A threonine on one of the target's helices lay at the heart of the site, which spread from that helix to nearby loops and a strand near the N-terminus. The target was a polyketide cyclase/dehydrase from Hyphomicrobiales, and the binder was a 116-residue nanobody. Every structure and binding effect described here was computed, and none was measured.

Target sequence: MTTIVETTRIAERPDALWHEIGRFGAVGEWHPLLDKVESEGEREGCRRTAEAKDGSRQTERLFETDAEQHFYRYGIESTTMPVRDYVAEFKVQDNHDGTSTVVWLAEFQPEADEPKATEAIRDFLRTGLNNLAAVHGK

Starting nanobody: EVQLVESGGGLVQAGGSLRLFCAASGFTLRGTEVAWLRQAPGKRREWVALILSSDAEYYADSVKDRFTISRDNAKNTVSLQMNSLKPEDTAIYFCARRTDDGDILWGQGTQVTVSS

Predicted structure:
Amino acid sequence: MTTIVETTRIAERPDALWHEIGRFGAVGEWHPLLDKVESEGEREGCRRTAEAKDGSRQTERLFETDAEQHFYRYGIESTTMPVRDYVAEFKVQDNHDGTSTVVWLAEFQPEADEPKATEAIRDFLRTGLNNLAAVHGK
Amino acid sequence: EVQLVESGGGLVQAGGSLRLFCAASGFTLRGTEVAWLRQAPGKRREWVALILSSDAEYYADSVKDRFTISRDNAKNTVSLQMNSLKPEDTAIYFCARRTDDGDILWGQGTQVTVSS
Repeated sequence: MTTIVETTRIAERPDALWHEIGRFGAVGEWHPLLDKVESEGEREGCRRTAEAKDGSRQTERLFETDAEQHFYRYGIESTTMPVRDYVAEFKVQDNHDGTSTVVWLAEFQPEADEPKATEAIRDFLRTGLNNLAAVHGK
Repeated sequence: EVQLVESGGGLVQAGGSLRLFCAASGFTLRGTEVAWLRQAPGKRREWVALILSSDAEYYADSVKDRFTISRDNAKNTVSLQMNSLKPEDTAIYFCARRTDDGDILWGQGTQVTVSS
């Protein structure tokens, strides 16, 4: 079981930030490595299909969303990556000073000794959060 | 003391080209993720292009096939070649890089103005 946690601080209030990035289907609007994201909806049980600019594809199912605590949890149903049992959480934490910390957590099992998949997932989470910080920074 | 400094902006006619430079001092850009973003008057800052530590390049749809990001390790710079410029490309252009502390380091920006 591999766990990756990436975080970034953003100079926006949590509720304002969540309004912009907290929808399950919104990841394609802000993640620079994604080409196309389509979502069935925003209810628990809905799926999103993500196509990355490098041609990789994933279908993910929303397990839980909480607009008051500003998180959603999801898992991969299908992927072109050599990983299994992939689950993740995307959360906007309140820093209580007018700023937020975005936390993106992923847990998965890489198939065999495949450190490249682990590094690709880390890079994907980090690059997405770097772009959020860059776009929403002062 | 660490800095990013953008340069190469200016006034150009639609259809023209410019090359922007992002120069780092006090640290190396080699093997790092670097992004170009832009901000037009009255608009939110938007990303334009990025180069990953692996040297993979990515572009916003609005600039794909017109802009090219590249790295020059010998000069410790990242550049943005902008071709087929349009009036909607008018903006202040910034480069950004994540520091080892996890913060985003910014340049001061360079103005690009594309006249019709």

Numbering ran sequentially along each chain, without an antibody scheme. In the starting model, binder E33 in CDR1 hydrogen-bonded to that threonine, target T127, and to N130. From CDR2, L50 rested against target P32 and T127, and Y58 against target L33 and K53. From CDR3, D103 formed a salt bridge with target R9, and I104 touched target A133. Framework residues L37, W47 and W106 added nonpolar contact, while R44 paired with target E20. Each mutant was built from the reference, meaning the best design up to that point, and compared with it.

R98P in CDR3 produced predicted binding about equivalent to the reference. The arginine had leaned on target N130 while sitting close to the like charge of target R126. Proline kept the N130 contact and removed that charge, but binder E33 lost its hold on target T127. The gain and the loss may have cancelled, and the reference stayed.

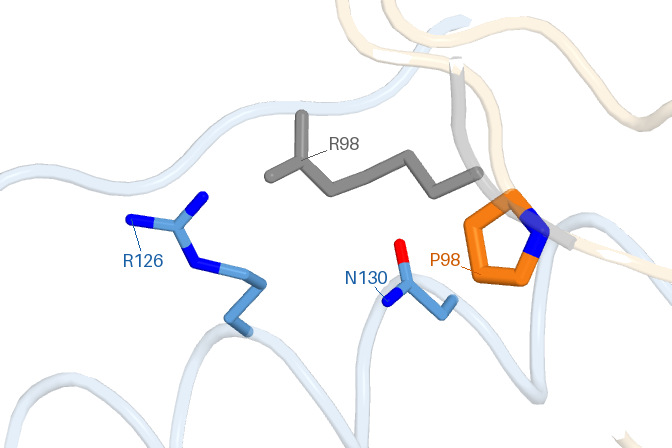
R98P beside target R126 and N130, with the old side chain gray, the new one orange and target residues blue, as in all close-ups. Dashes in these pictures mark polar contacts in a single prediction; the text counts only contacts that most of the models share.

R98T was a predicted regression from the reference. Threonine also removed the like charge and added a hydrogen bond to target N130, and binder I104 reached target A134. Against that, the salt bridge from binder D103 to target R9 disappeared. Taking away the charge near R126 was evidently not enough to help.

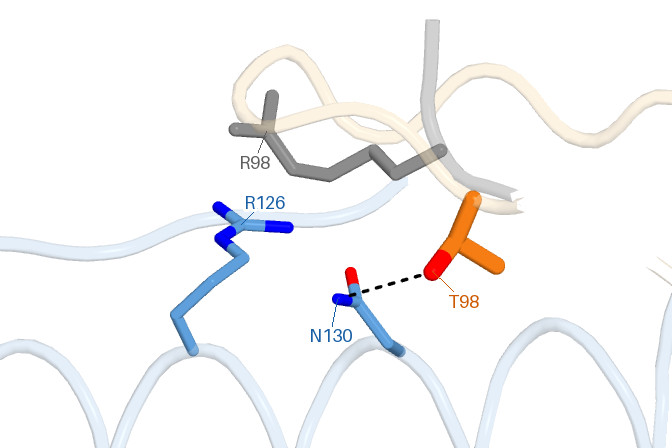
R98T with target R126 and N130.

With L50G in CDR2, the binder was expected to grip the target worse. Leucine had covered target P32 and T127, whereas glycine made no lasting contact. Binder D61 gained a salt bridge to target K53, and D103 lost its own to R9. Removing the side chain probably left a hollow over a patch suited to nonpolar contact.

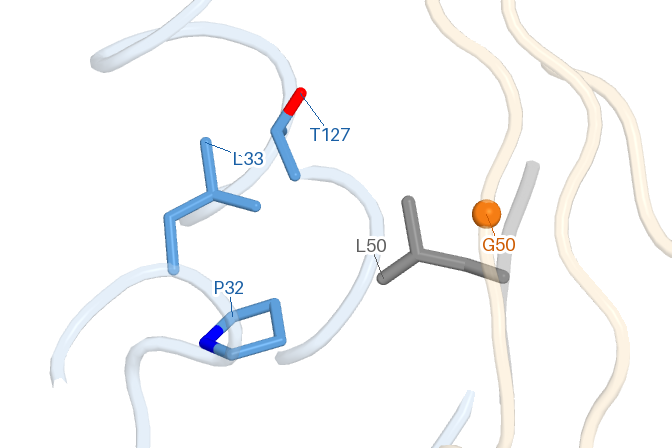
L50G with target P32, L33 and T127.

Judged against the reference, the modelled hold of L52I/D103W/I104Q was far looser. Binder L52 in CDR2 had grazed target T127, D103 had paired with target R9, and I104 had covered target A133. The mutant could not be placed reliably on the target, so there were no new contacts to read and no single mutation to blame.

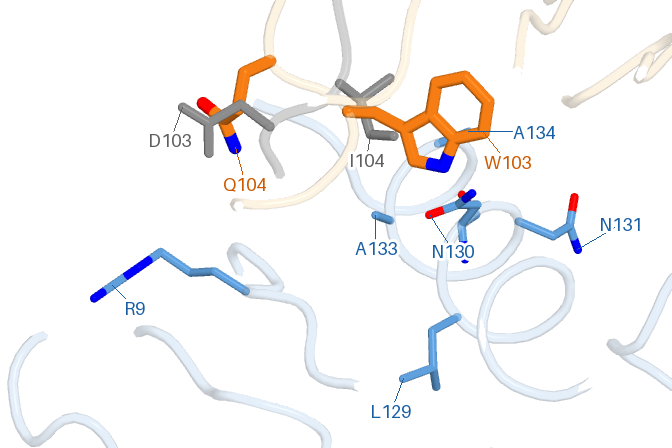
I104Q and D103W with target R9, N130, A133 and A134 among the residues drawn.

Between the reference and Y58R/R98I/I104L, the better predicted binder was the reference, by a wide margin. The mutations replaced the side chains lying on target L33 and K53, on N130 and on A133, and again no trustworthy complex emerged. An arginine beside the target's lysine could have been unfavorable, but this mutant did not isolate that effect.

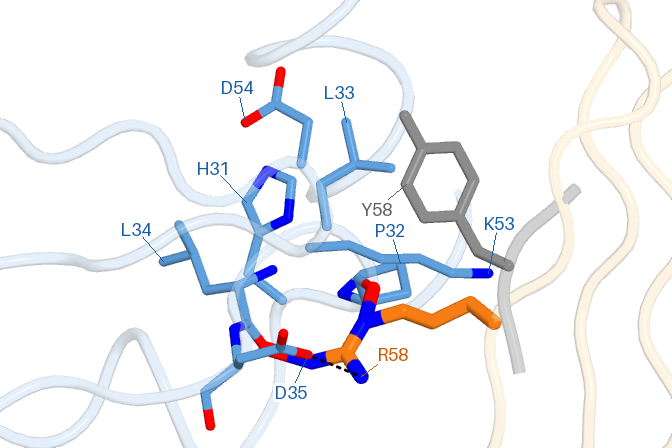
Y58R with the target stretch from H31 to D35, plus K53 and D54.

E33T/L52Y/Y58D produced much looser predicted binding than the reference. It shortened the glutamate bonded to target T127 and N130, enlarged the leucine near T127, and swapped the ring on target L33 and K53 for a small acid. Its position on the target was uncertain, and any of these could have been responsible.

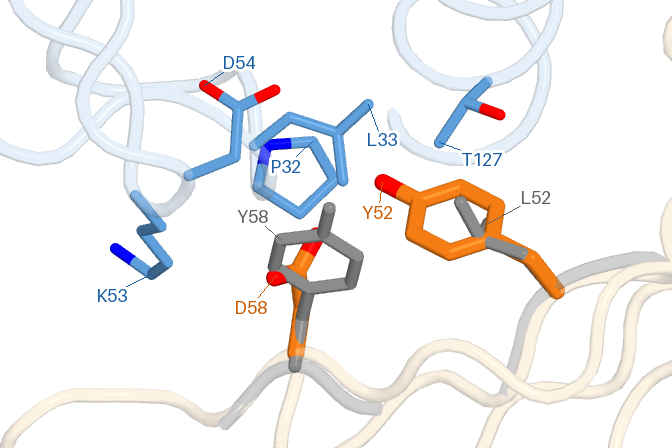
Y58D and L52Y, laid onto the earlier design's pose, with target P32, L33, K53, D54 and T127.

L52F alone was a large predicted regression. Leucine had only brushed target T127, yet with phenylalanine the binder no longer settled into a dependable arrangement. A position that contributes little contact can still have little room, and a rigid ring may not have fitted against the helix.

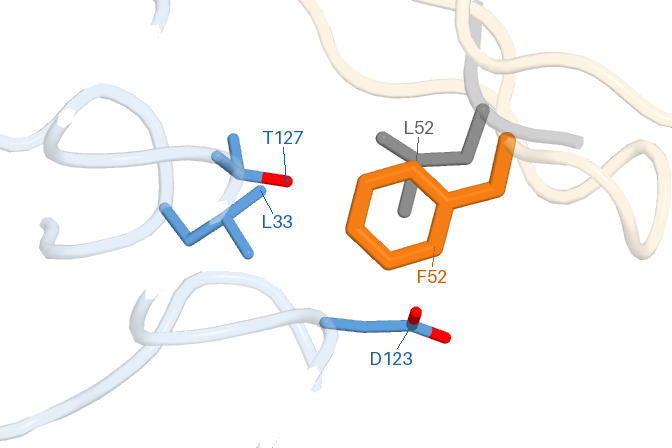
L52F with target L33, D123 and T127.

With L52Y, the binder was likewise computed to grip far worse. The light touch on target T127 gave way to an unresolved complex, so a hydroxyl did not rescue the ring. This supported the idea that aromatic bulk was unwelcome at binder position 52, and this mutation alone could have accounted for the result with E33T/L52Y/Y58D.

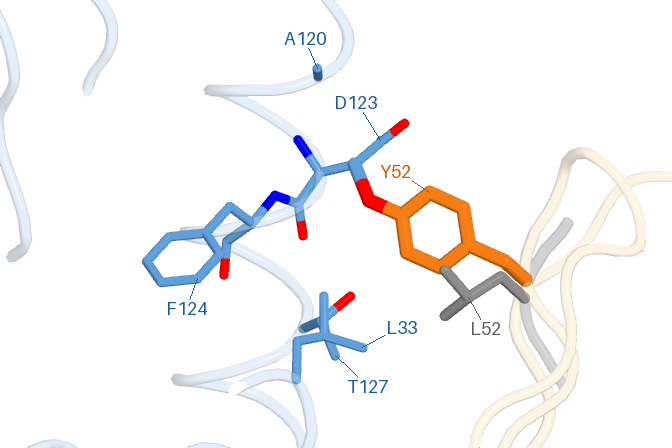
L52Y with target L33, A120, D123, F124 and T127.

The predicted hold of L50I was firmer than that of the reference. Isoleucine stayed against target P32 but gave up leucine's contact with T127, and the salt bridge from binder D103 to target R9 was lost too. The contacts did not explain the gain, although a β-branched side chain may have suited the binder's strand while keeping P32 covered. L50I became the reference.

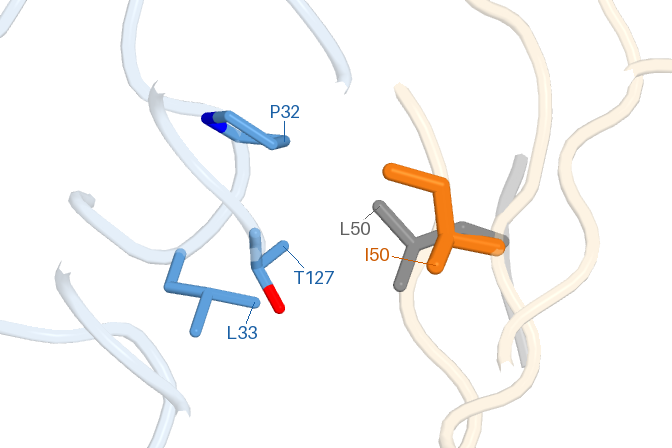
L50I with target P32, L33 and T127.

Of the new reference and its D103W mutant, the better predicted binder was the mutant. The aspartate had by now been scarcely in contact with target R9, whereas tryptophan spread across target R9, I10, A11 and T99. Binder G102 gained a backbone-to-backbone hydrogen bond with R9, while I104 reached target A134 and W106 reached G137. An indole can lie along an arginine side chain and cover nonpolar neighbors, which plausibly anchored CDR3 at the target's strand. D103W was carried forward, despite its earlier appearance in an unfavorable triple mutant.

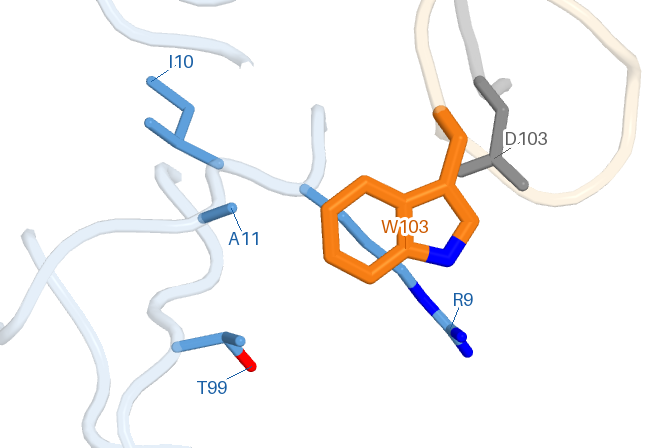
D103W with target R9, I10, A11 and T99.

Y58H produced looser predicted binding than the reference. Histidine touched target L33 and K53 just as tyrosine had, so the contacts gave no clear cause. Its smaller, more polar ring may have covered the leucine and the lysine's carbon chain less well.

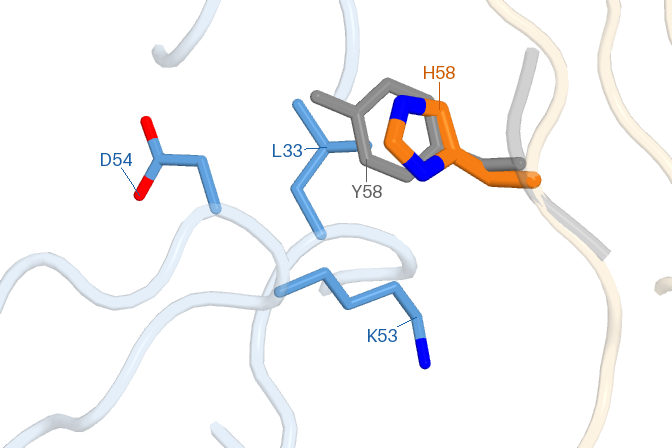
Y58H with target L33, K53 and D54.

E33S was a steep regression in predicted binding. Glutamate had lain against target T127 and hydrogen-bonded to both T127 and N130, but serine managed only a faint contact with N130. The short side chain apparently could not span the gap, which marked binder E33 as a polar anchor.

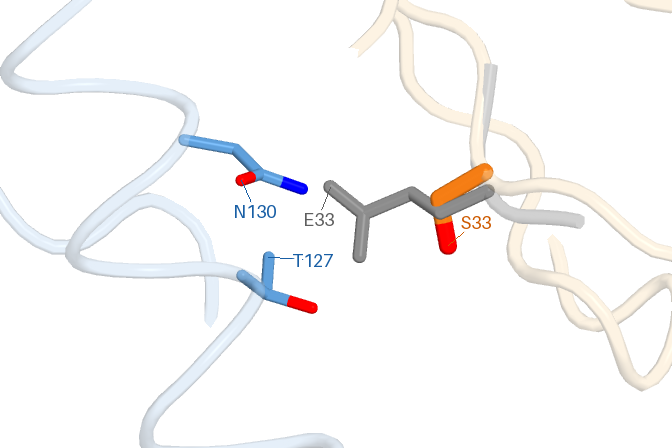
E33S with target T127 and N130.

With E33R/Y58F/R98Y, the modelled grip was much worse. Binder R33 traded the bonds to target T127 and N130 for a salt bridge with D123, and pressed against the like-charged R126. F58 kept the contacts with target L33 and K53. In this reference, R98 had paired with target E6 and hydrogen-bonded to N130 and the T7 backbone; Y98 instead lay on target N130, N131 and A134, bonding to N131. Binder L52 gained target L33, but W47, I50 and G102 lost target K53, P32 and T8, respectively. Losing E33 was a likely contributor, given E33S, though it was not isolated here.

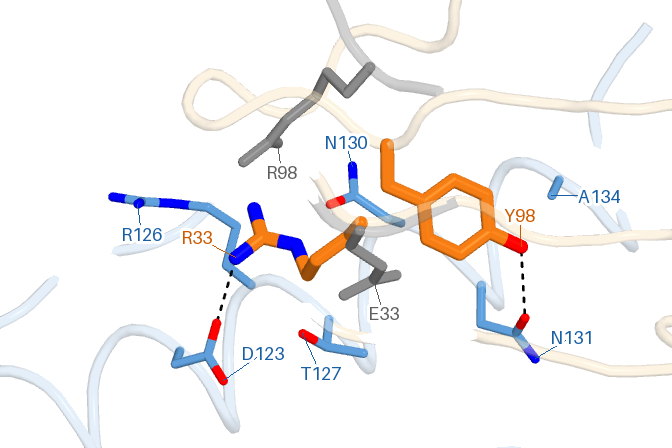
R98Y and E33R, with the old binder laid onto the new pose, beside target D123, R126, T127, N130, N131 and A134.

Judged against the reference, L52Q/S53R/R98S had a firmer predicted hold. Glutamine turned leucine's nonpolar contact with target T127 into a hydrogen bond. Binder S53 in CDR2 had hardly reached target D123, while R53 formed salt bridges with E119 and D123, despite the nearby target R122. S98 gave up arginine's bonds to target E6, T7 and N130, but also removed the like charge beside R126. Binder I50 regained target T127. A better polar match to the helix was a plausible reason, although the credit could not be divided. All three mutations entered the reference.

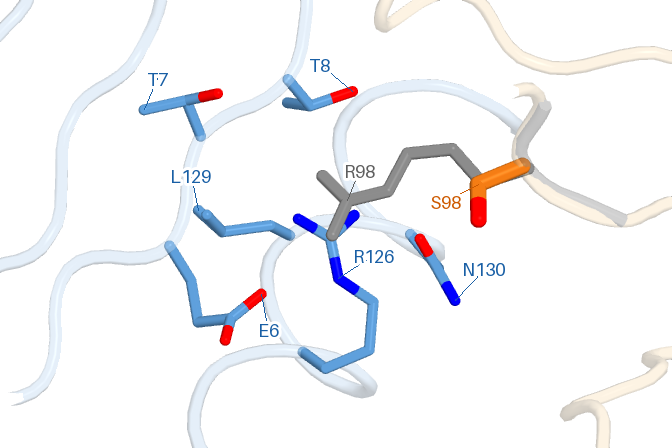
R98S with target E6, T7, T8, R126, L129 and N130.

Between that reference and R53W/S98T/D101N, the predictions preferred the reference. W53 lay against target D123 and R126 but lacked the salt bridges to E119 and D123. T98 added a hydrogen bond to target N130, and N101 in CDR3, where aspartate had only skimmed target R9, made a backbone hydrogen bond with it. Binder I104 lost contact with N130. The new bonds may not have repaid the lost charge pairing, but the mutations were not separated.

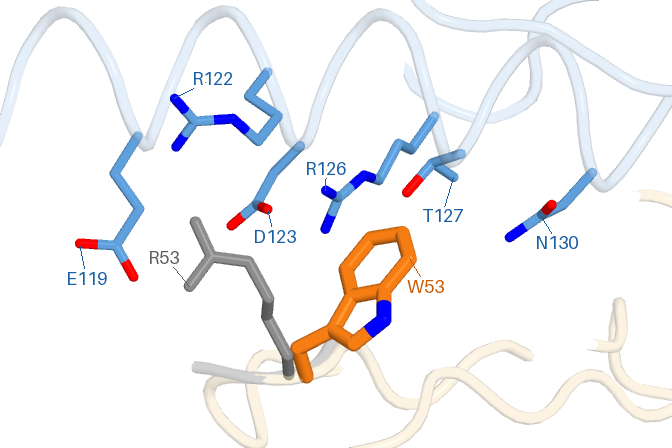
R53W with target E119, R122, D123, R126, T127 and N130.

G102S in CDR3 produced essentially equivalent predicted binding. Serine preserved glycine's backbone hydrogen bonds with target T8 and R9, bonded to T7 and nestled against T8. The extra contact brought no clear benefit, suggesting that this position worked mainly through its backbone. The reference kept glycine.

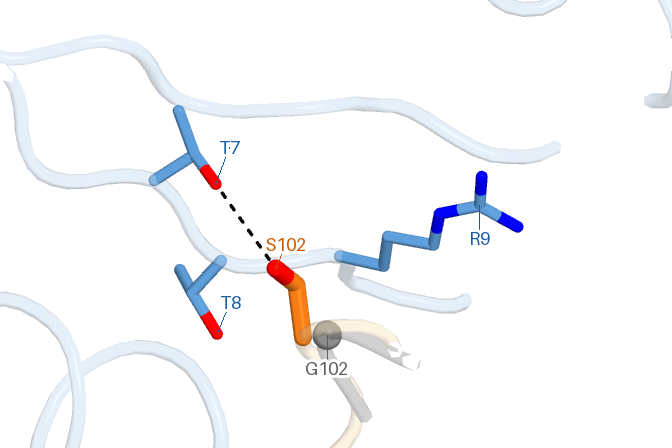
G102S with target T7, T8 and R9.

Y58D was a severe predicted regression. With the tyrosine gone from target L33 and K53, the model offered no credible placement for the binder. Aspartate might have paired with the lysine, but it lacked a broad face and brought negative charge near target D54. As with Y58H, the patch seemed to prefer tyrosine's larger, less polar surface.

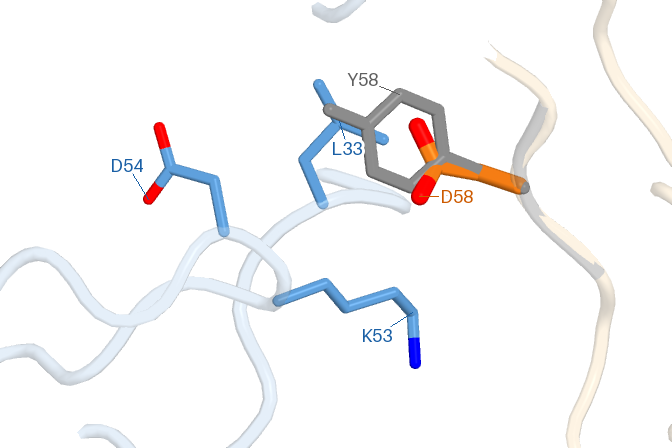
Y58D, laid onto the earlier design's pose, with target L33, K53 and D54.

With I50Y/S54R/Y58W, the binder was predicted to grip far worse. Y50 kept target P32 and T127 and added a hydrogen bond to N131. Binder R54 touched target E119, where serine had just grazed D123, and W58 extended from target L33 and K53 to D54. Only binder I104's contact with target A134 was lost, so the contacts explained the drop poorly. Three larger side chains may have crowded the interface.

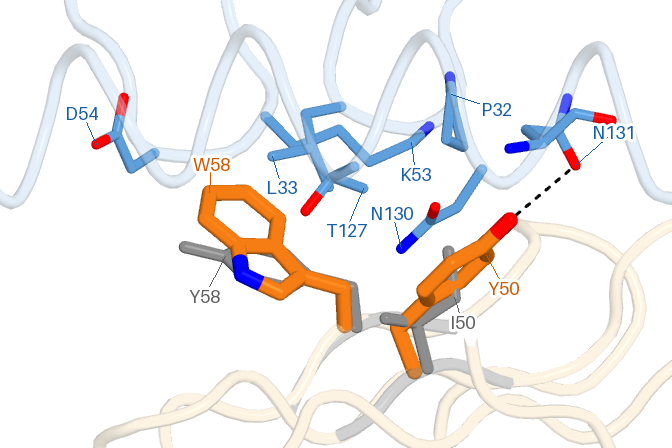
I50Y and Y58W with target P32, L33, K53, D54, T127, N130 and N131.

The best design overall was L50I/L52Q/S53R/R98S/D103W. It was predicted to bind far better than the starting nanobody, with a confidently modelled interface.

Final nanobody: EVQLVESGGGLVQAGGSLRLFCAASGFTLRGTEVAWLRQAPGKRREWVAIIQRSDAEYYADSVKDRFTISRDNAKNTVSLQMNSLKPEDTAIYFCARSTDDGWILWGQGTQVTVSS

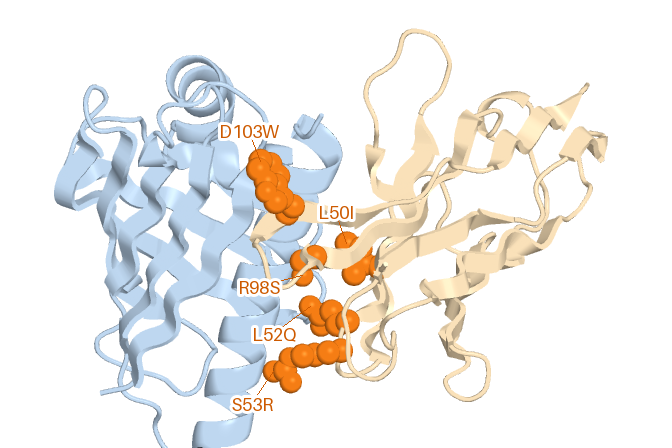
The whole final complex, with the target pale blue, the binder pale orange and the side chains changed from the start as orange spheres.

The predictions favored a long polar anchor, glutamate at binder position 33, reaching target T127 and N130. They favored isoleucine at 50 over target P32, tyrosine at 58 over target L33 and K53, and tryptophan at 103 across target R9, I10, A11 and T99, with the backbone of 102 bonded to the target's strand. As a set, they also favored glutamine at 52 for target T127, arginine at 53 for target E119 and D123, and serine at 98 near target R126. Binder I104 and the unmutated framework completed the interface, with nonpolar side chains around target A134, W47 by target P32 and R44 paired with target E20.

The predictions argued against stripping the side chain from 50, shortening 33, placing an aromatic ring at 52, or putting a smaller, more polar residue at 58. Added bulk and added hydrogen bonds were no guarantee of better predicted binding, and the preferred side chains were those whose size and polarity appeared to match their own patch of the target.